The starting design is a nanobody that sits across several strands and a neighbouring loop of MspA, a porin from Mycolicibacterium smegmatis. All structures and binding outcomes here are computed predictions, not measurements.

Starting nanobody: DVQLVESGGGLVQAGGSLRLSCAASGFSFGLGTMYWGRQAPGKGREWVSGIAGRQGITAYASSVKGRFTISRDNAKNTLYLQMNNLKPEDTALYYCAKPAARNGELYEYWGQGTQVTVSS

MspA target: GLDNELSLVDGQDRTLTVQQWDTFLNGVFPLDRNRLTREWFHSGRAKYIVAGPGADEFEGTLELGYQIGFPWSLGVGINFSYTTPNILIDDGDITAPPFGLNSVITPNLFPGVSISADLGNGPGIQEVATFSVDVSGAEGGVAVSNAHGTVTGAAGGVLLRPFARLIASTGDSVTTYGEPWNMN

Predicted starting complex, target first:
């Protein structure tokens, strides 16, 4: 079902809506057995909808990623790693199964590599966009299956929430965040 | 119509450097994924490096990590690949690519490529 959404009326009187659907996020025991490592798998769907004048001519960027909160780190920094998963670009029809017989399966946009980012070493909230594609038209969507991520070097509780963001070519943006997941 | 035009290739000795450029036109230059690929003679296409998102998150194939740097300049609608410490194995046609979803369908736009030849 629908997990979260947010809407914004932009300067062209268009309503930009972004949604997350069918979110599954599960922490696992880290393979490297490092107690400062948190590891997770994530599946879910994101959808955008544009309504109003010129909606069919909409151009923008659809992003997925994670917001990561941590109270402090031990050492020189916190490292984020993400292996890009199977991704399906679709028309945003959430009533159809993602990855079904009629689904178009899109290879990983960063095939065969991991994304790494240094998240710094202070307490705070960081965001990492792990998928980004330019989109046009009034509707669209993306499904991700078995995304795999880690955060290493964080002490204390690590909170994680997936986000979806729509950025119009005009500069307006709207982001919706999922429920925080405790990765202790 | 989307157009991607690569430049900056050429002949260089092993250990040398080149900077490739990919000029993009025919769409709003977005913040979405763009990447460099290469194709050596008689080989399939190989993904080399990509950049994505407002943050400019980058990724590299293991064969080039530490030697190549991808960047982009949104004001100039241009993607770059700085290639250092070139090896004969880097000899290939280098091309840029841009995936985009139009009305829910994924398209990939490709440039014609620029030749890089690394002599020993």
């Amino acid at each position: 079902g629908l997990d979260n959404e947010l809407s914004l009326v932009d300067g062209q009187d268009r309503t930009l809506t972004v949604q997350q659907w069918d979110t599954f996020l599960n922490g696992v025991f880290p393979l490297d057995r490092n107690r400062l490592t948190r590891e997770w798998f994530h599946s879910g769907r994101a959808k955008y909808i544009v309504a109003g004048p010129g909606a069919d001519e909409f151009e923008g960027t659809l992003e997925l990623g994670y917001q990561i909160g941590f109270p402090w780190s031990l050492g020189v920094g916190i490292n984020f790693s993400y292996t890009t998963p199977n991704i399906l670009i679709d028309d945003g029809d959430i009533t159809a199964p993602p990855f079904g017989l009629n689904s178009v399966i899109t290879p990983n946009l960063f095939p065969g590599v991991s994304i790494s980012a240094d998240l710094g070493n202070g307490p705070g909230i960081q965001e990492v966009a792990t998928f980004s594609v330019d989109v046009s038209g009034a509707e669209g969507g993306v499904a991700v299956s078995n995304a795999h991520g880690t955060v290493t070097g964080a002490a204390g509780g690590v909170l994680l929430r997936p986000f979806a963001r729509l950025i119009a070519s005009t500069g307006d943006s709207v982001t919706t965040y999922g429920e925080p997941w405790n990765m202790n | 119509d989307v157009q991607l035009v690569e430049s900056g290739g050429g002949l260089v000795q092993a250990g040398g450097s080149l900077r490739l450029s990919c000029a993009a036109s025919g769409f709003s230059f977005g913040l979405g994924t763009m990447y460099w690929g290469r194709q050596a003679p008689g080989k399939g296409r190989e993904w080399v490096s990509g950049i994505a998102g407002r943050q400019g998150i980058t990724a590299y194939a293991s064969s080039v990590k530490g030697r190549f740097t991808i960047s982009r300049d949104n004001a100039k609608n241009t993607l770059y690949l700085q290639m250092n410490n070139l090896k004969p194995e880097d000899t290939a046609l280098y091309y840029c690519a841009k995936p985009a979803a139009r009305n829910g369908e994924l398209y990939e736009y490709w440039g014609q490529g620029t030749q890089v030849t690394v002599s020993s």

Numbering runs sequentially along each chain and follows no antibody scheme. The binder's CDR1 and CDR3 hydrogen-bond along the target strand from Ser132 to Ser136, and its Lys98 forms a salt bridge with target Asp134. CDR2 and framework Trp47 cover a nonpolar patch around target Phe110, Val113 and Ile115. This design is the current lead until a variant outranks it.

Lysine in place of Leu31 is predicted to impair binding severely. The leucine rests against target Ile167, with backbone hydrogen bonds to target Ser132 and Asp134. A charge may suit that nonpolar neighbour poorly, but the variant cannot be placed reliably, so its contacts are unknown.

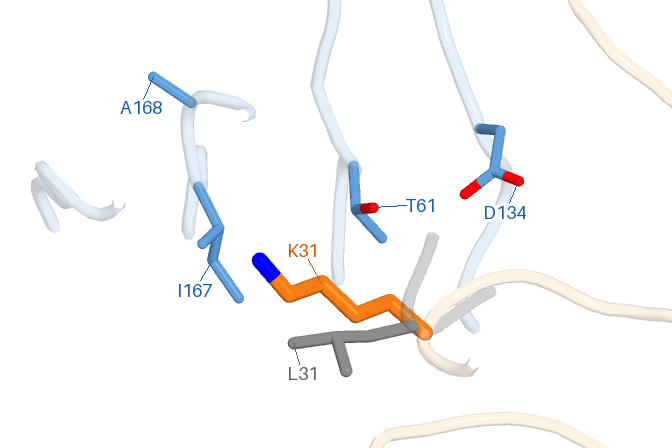
Lysine (orange) in place of Leu31 (gray), with target Thr61, Asp134 and Ile167 in blue. Only one of the repeated predictions is pictured each time, with dashes for its possible hydrogen bonds; the text counts only contacts that most of the models share.

Isoleucine in place of Ala101 ranks better and is carried forward. It keeps alanine's backbone pairing with target Asp134 and Ser136 and adds packing against target Ile89 and Val133. The larger, branched side chain probably fills nonpolar space that a methyl group cannot reach.

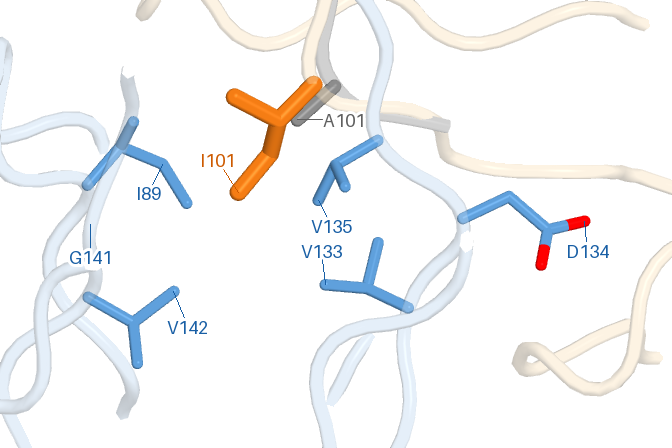
Isoleucine in place of Ala101, with target Ile89, Val133 and Val135.

Serines in place of Gly30 and Thr33 leave the ranking about level. Ser30 gains a hydrogen bond to target Asp134, while Ser33 keeps the bonds to target Ser132 but loses threonine's contact with target Leu109. Gains and losses may cancel, and neither substitution is kept.

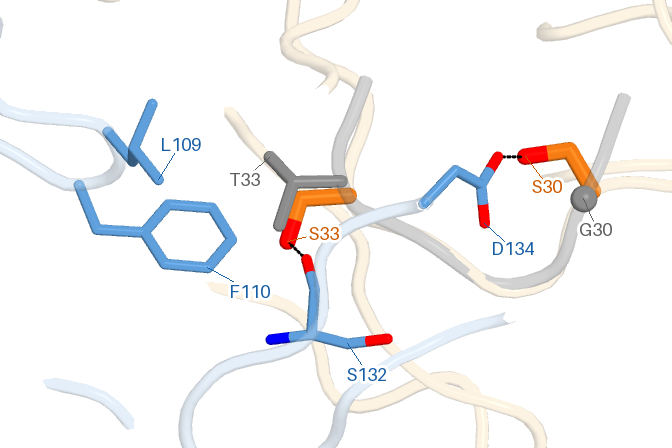
Serines in place of Gly30 and Thr33, with target Leu109, Ser132 and Asp134.

Serine in place of Gly32, with isoleucine in place of Ala52, is predicted to improve binding, and both join the current lead. Ser32 hydrogen-bonds to target Asp134, where glycine offers only its backbone. Ala52 merely grazes target Ser132, whereas Ile52 reaches target Phe110, Ile115 and Phe131. Binder Arg54 also gains a salt bridge to target Glu63. Burying more nonpolar surface plausibly helps, though neither substitution is tested alone.

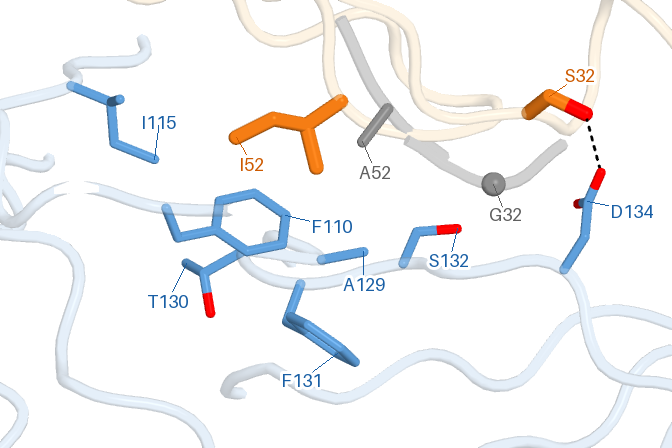
Serine in place of Gly32 and isoleucine in place of Ala52, with target Phe110, Ile115, Phe131 and Asp134.

With arginine in place of Ile52 and tyrosine in place of Gly104, the variant ranks far worse. Arg52 retains contact with target Ile115 and bonds to the backbone of target Thr130, but loses both phenylalanines. Tyr104 lies against target Asp90, Asp91 and Glu139, which glycine scarcely reaches. A charge in the nonpolar patch or a bulky ring in CDR3 could be responsible.

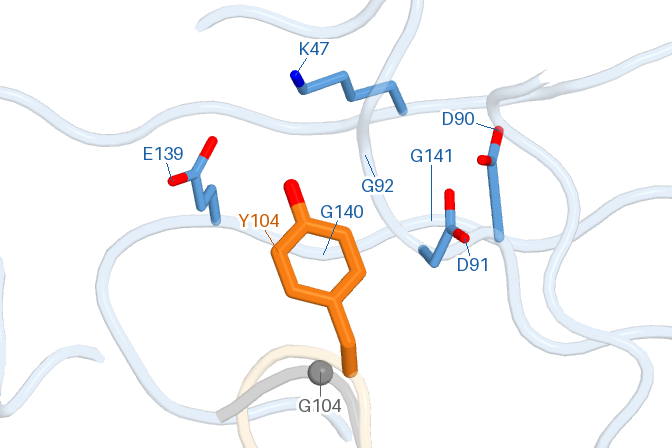
Tyrosine in place of Gly104, with target Asp90, Asp91 and Glu139.

Lysine in place of Ala100 leaves predicted binding essentially unchanged. It still touches target Asp134 and adds a salt bridge to target Glu59. Such pairs often gain little, because both charges must shed water to meet, which may apply here.

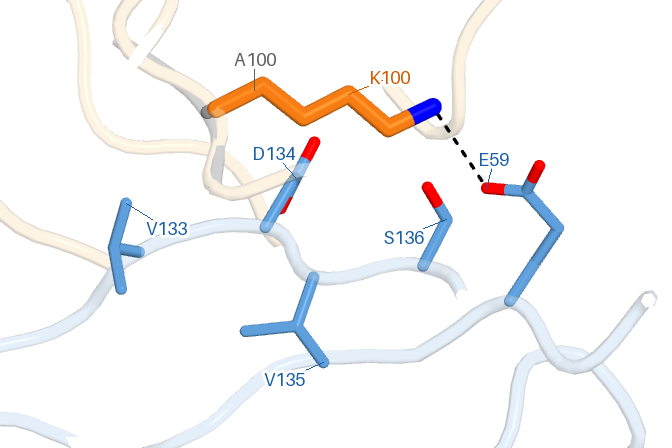
Lysine in place of Ala100, with target Glu59 and Asp134.

Isoleucine in place of Ser28 ranks alongside the current lead. The serine has no stable partner in that design, while isoleucine meets target Ser169. Binder Ile52 loses contact with target Ile115, perhaps offsetting the gain.

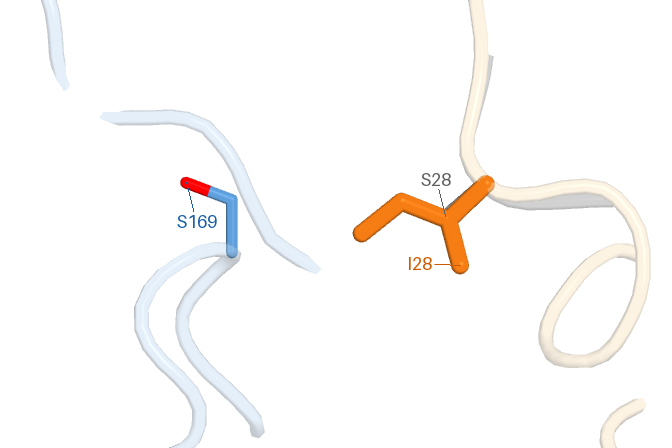
Isoleucine in place of Ser28, with target Ser169.

Aspartate in place of Pro99 is predicted to boost binding slightly and enters the current lead. Proline's contact with target Val133 gives way to hydrogen bonds with target Thr106 and Asn108. Aspartate offers a carboxylate and a backbone NH, both absent from proline, which seem to suit these polar neighbours.

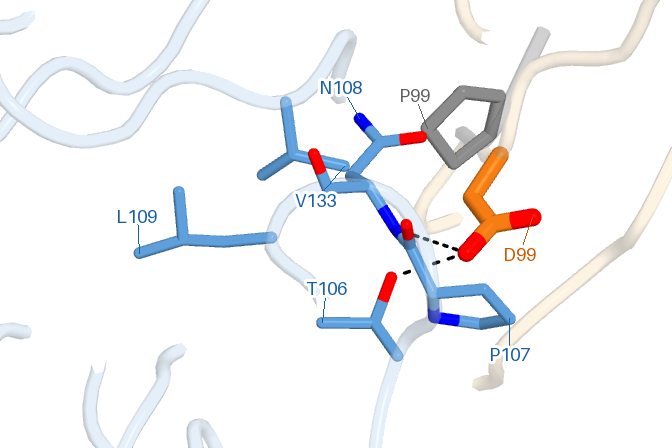
Aspartate in place of Pro99, with target Thr106, Asn108 and Val133.

Tyrosine in place of Ser32, together with phenylalanine in place of Arg54, is predicted to diminish binding sharply. Tyr32 leans on target Thr61 and lacks serine's hydrogen bond to target Asp134. Phe54 gives up arginine's salt bridge to target Glu63 and its packing against target Ile167. Either loss could matter.

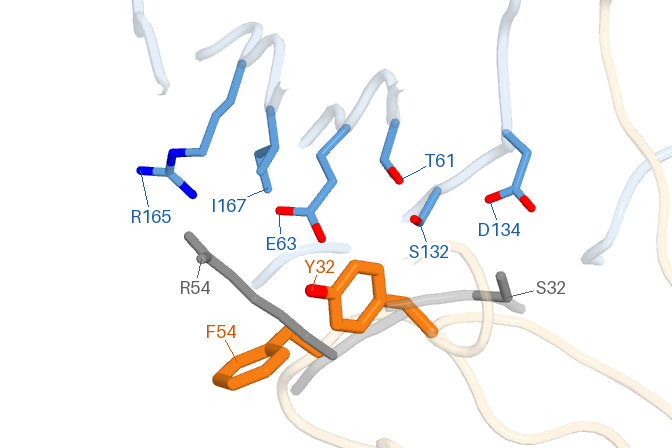
Tyrosine in place of Ser32 and phenylalanine in place of Arg54, with target Thr61, Glu63, Asp134 and Ile167.

Phenylalanine in place of Arg54, on its own, ranks slightly worse. A backbone hydrogen bond to target Glu63 replaces the salt bridge. The small penalty suggests that the preceding drop owes more to Tyr32, alone or in combination, perhaps because its ring is too large beside the target strand.

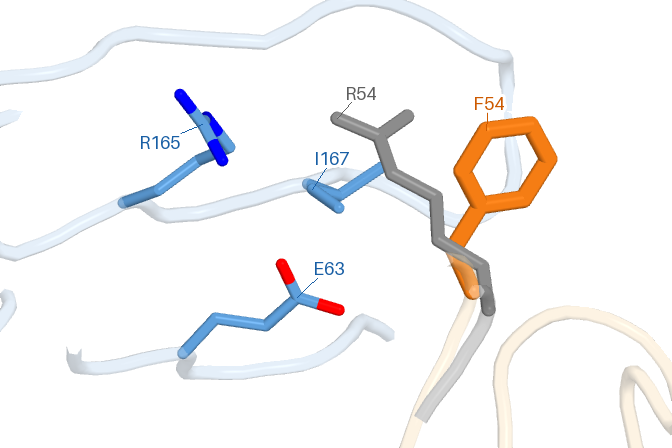
Phenylalanine in place of Arg54, with target Glu63, Arg165 and Ile167.

Asparagine in place of Arg54 makes no appreciable difference to predicted binding. It too trades the salt bridge for a backbone bond to target Glu63, so the bridge appears dispensable. Arginine's attraction may be offset by repulsion from nearby target Arg165, and these charged surroundings may suit a polar amide better than a phenyl ring.

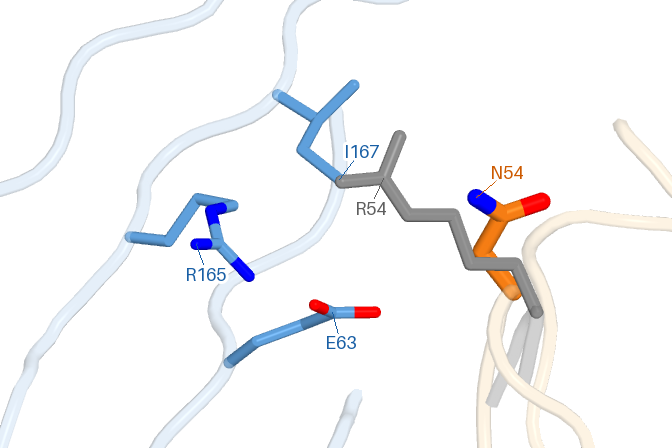
Asparagine in place of Arg54, with target Glu63, Arg165 and Ile167.

A variant with serine in place of Thr33 and alanine in place of Asp99 ranks about the same. Of threonine's contacts, Ser33 keeps only the bond to the backbone of target Ser132. Ala99 touches target Phe110 and drops the bonds to target Thr106 and Asn108, suggesting that they contribute modestly at most.

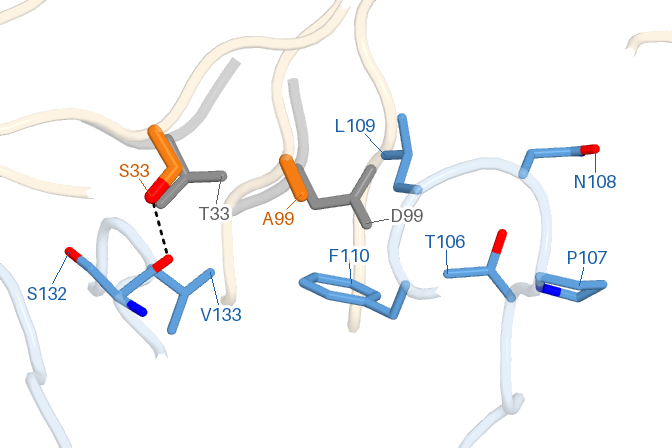
Serine in place of Thr33 and alanine in place of Asp99, with target Thr106, Asn108, Phe110 and Ser132.

With threonine in place of Lys98, predicted binding holds steady. The salt bridge to target Asp134 disappears, and the shorter side chain only brushes target Asn108. New backbone bonds from CDR1 to target Ser132 may compensate.

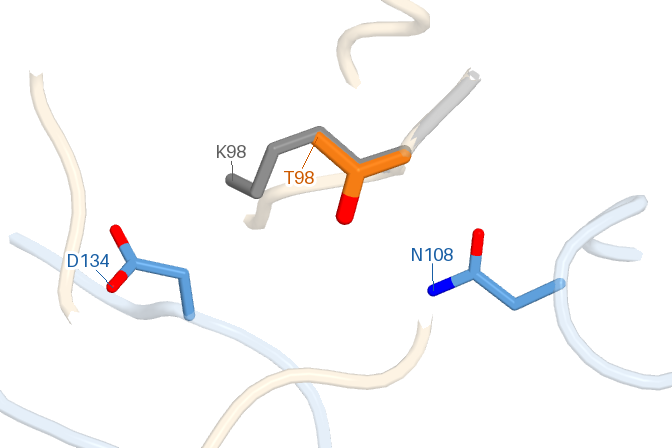
Threonine in place of Lys98, with target Asn108 and Asp134.

Arginine in place of Asn103 ranks on a par with the current lead. It adds a hydrogen bond to the backbone of target Asp56 and preserves the backbone pairing with target Ser136. This position probably contributes mainly through its main chain.

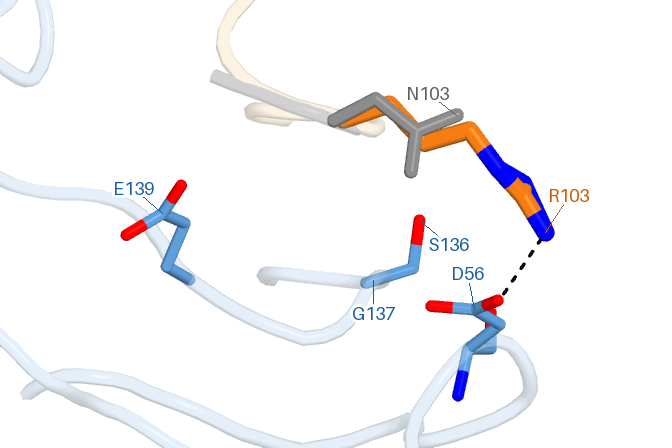
Arginine in place of Asn103, with target Asp56 and Ser136.

Arginine in place of Lys98, with tryptophan in place of Leu106, has little effect on predicted binding. Arg98 maintains the salt bridge to target Asp134. Trp106 stays on target Ile89 but exchanges target Val104 and Thr106 for Ile105, Pro107, Asn108 and Val133. Hydrogen bonds lost by binder Thr33 and Asp99 may balance the broader packing.

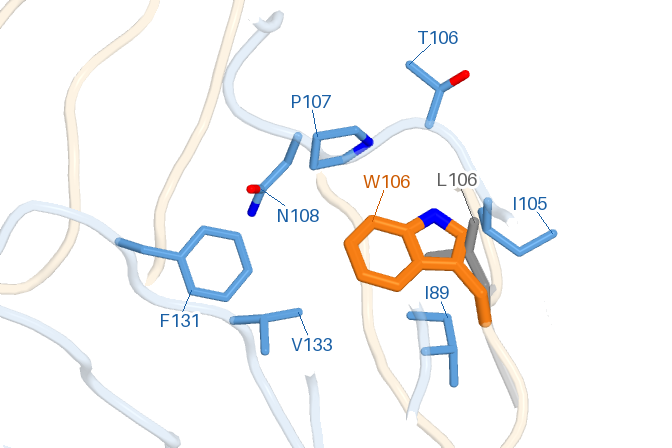
Tryptophan in place of Leu106, with target Ile89, Ile105, Pro107 and Val133.

Histidine in place of Thr33 and methionine in place of Tyr35 are together predicted to impair binding. His33 spreads over target Leu109, Phe110 and Phe131, while Met35 meets target Leu109 instead of Pro107 and Asn108. Binder Trp47 loses target Phe110, and binder Ile52 loses target Leu109 and Phe131. Histidine may crowd these neighbours, though removing the tyrosine ring could also be costly.

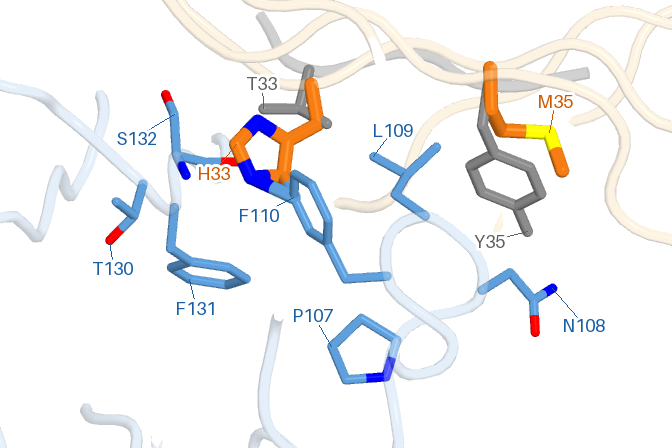
Histidine in place of Thr33 and methionine in place of Tyr35, with target Pro107, Asn108, Leu109, Phe110 and Phe131.

Phenylalanine in place of Tyr35 leaves the ranking much as it is. Both rings lie against target Pro107 and Asn108, so the hydroxyl appears unnecessary.

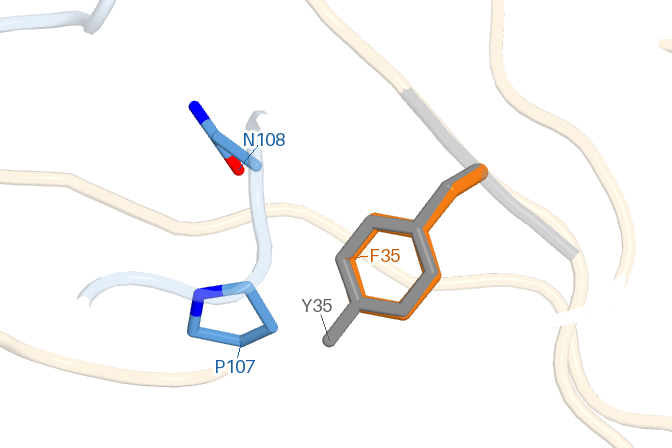
Phenylalanine in place of Tyr35, with target Pro107 and Asn108.

Methionine in place of Leu106 is predicted to be neutral for binding. It keeps leucine's contacts with target Ile89, Val104 and Thr106 and adds target Pro107. This surface seems to accept nonpolar side chains of several shapes.

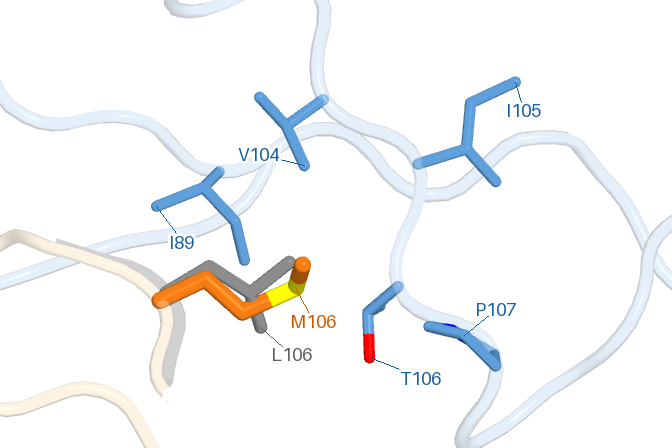
Methionine in place of Leu106, with target Ile89, Val104, Thr106 and Pro107.

The best design overall carries serine in place of Gly32, isoleucine in place of Ala52, aspartate in place of Pro99 and isoleucine in place of Ala101. It ranks far better than the start, and its interface is predicted with confidence.

Final nanobody: DVQLVESGGGLVQAGGSLRLSCAASGFSFGLSTMYWGRQAPGKGREWVSGIIGRQGITAYASSVKGRFTISRDNAKNTLYLQMNNLKPEDTALYYCAKDAIRNGELYEYWGQGTQVTVSS

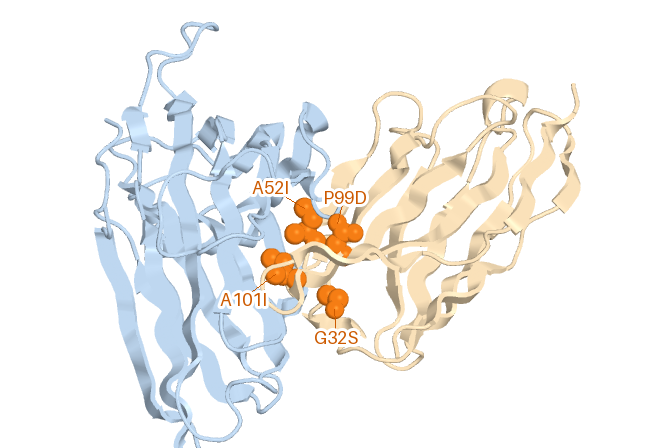
The final complex, with the target pale blue, the binder pale orange and the side chains that differ from the start as orange spheres.

Against this face of MspA, the predictions favor a binder that pairs its backbone with the target strand at Asp134 and Ser136 and fills the nonpolar patches nearby. The clearest case is isoleucine at binder position 101, against target Ile89 and Val133. Isoleucine at 52, by target Ile115 and Phe131, is favored jointly with a small hydrogen-bonding residue at 32, facing target Asp134. Aspartate at 99 offers a slight edge over proline.

Elsewhere on the binder, the predictions accept threonine or serine at 33, an aromatic ring at 35, a polar residue at 54 and various nonpolar residues at 106. Positions 28, 98, 100 and 103 tolerate the substitutions tried, and individual salt bridges count for little. The predictions argue against lysine at 31 and, mildly, phenylalanine at 54. They also disfavor arginine at 52 with tyrosine at 104, histidine at 33 with methionine at 35, and probably a bulky ring at 32.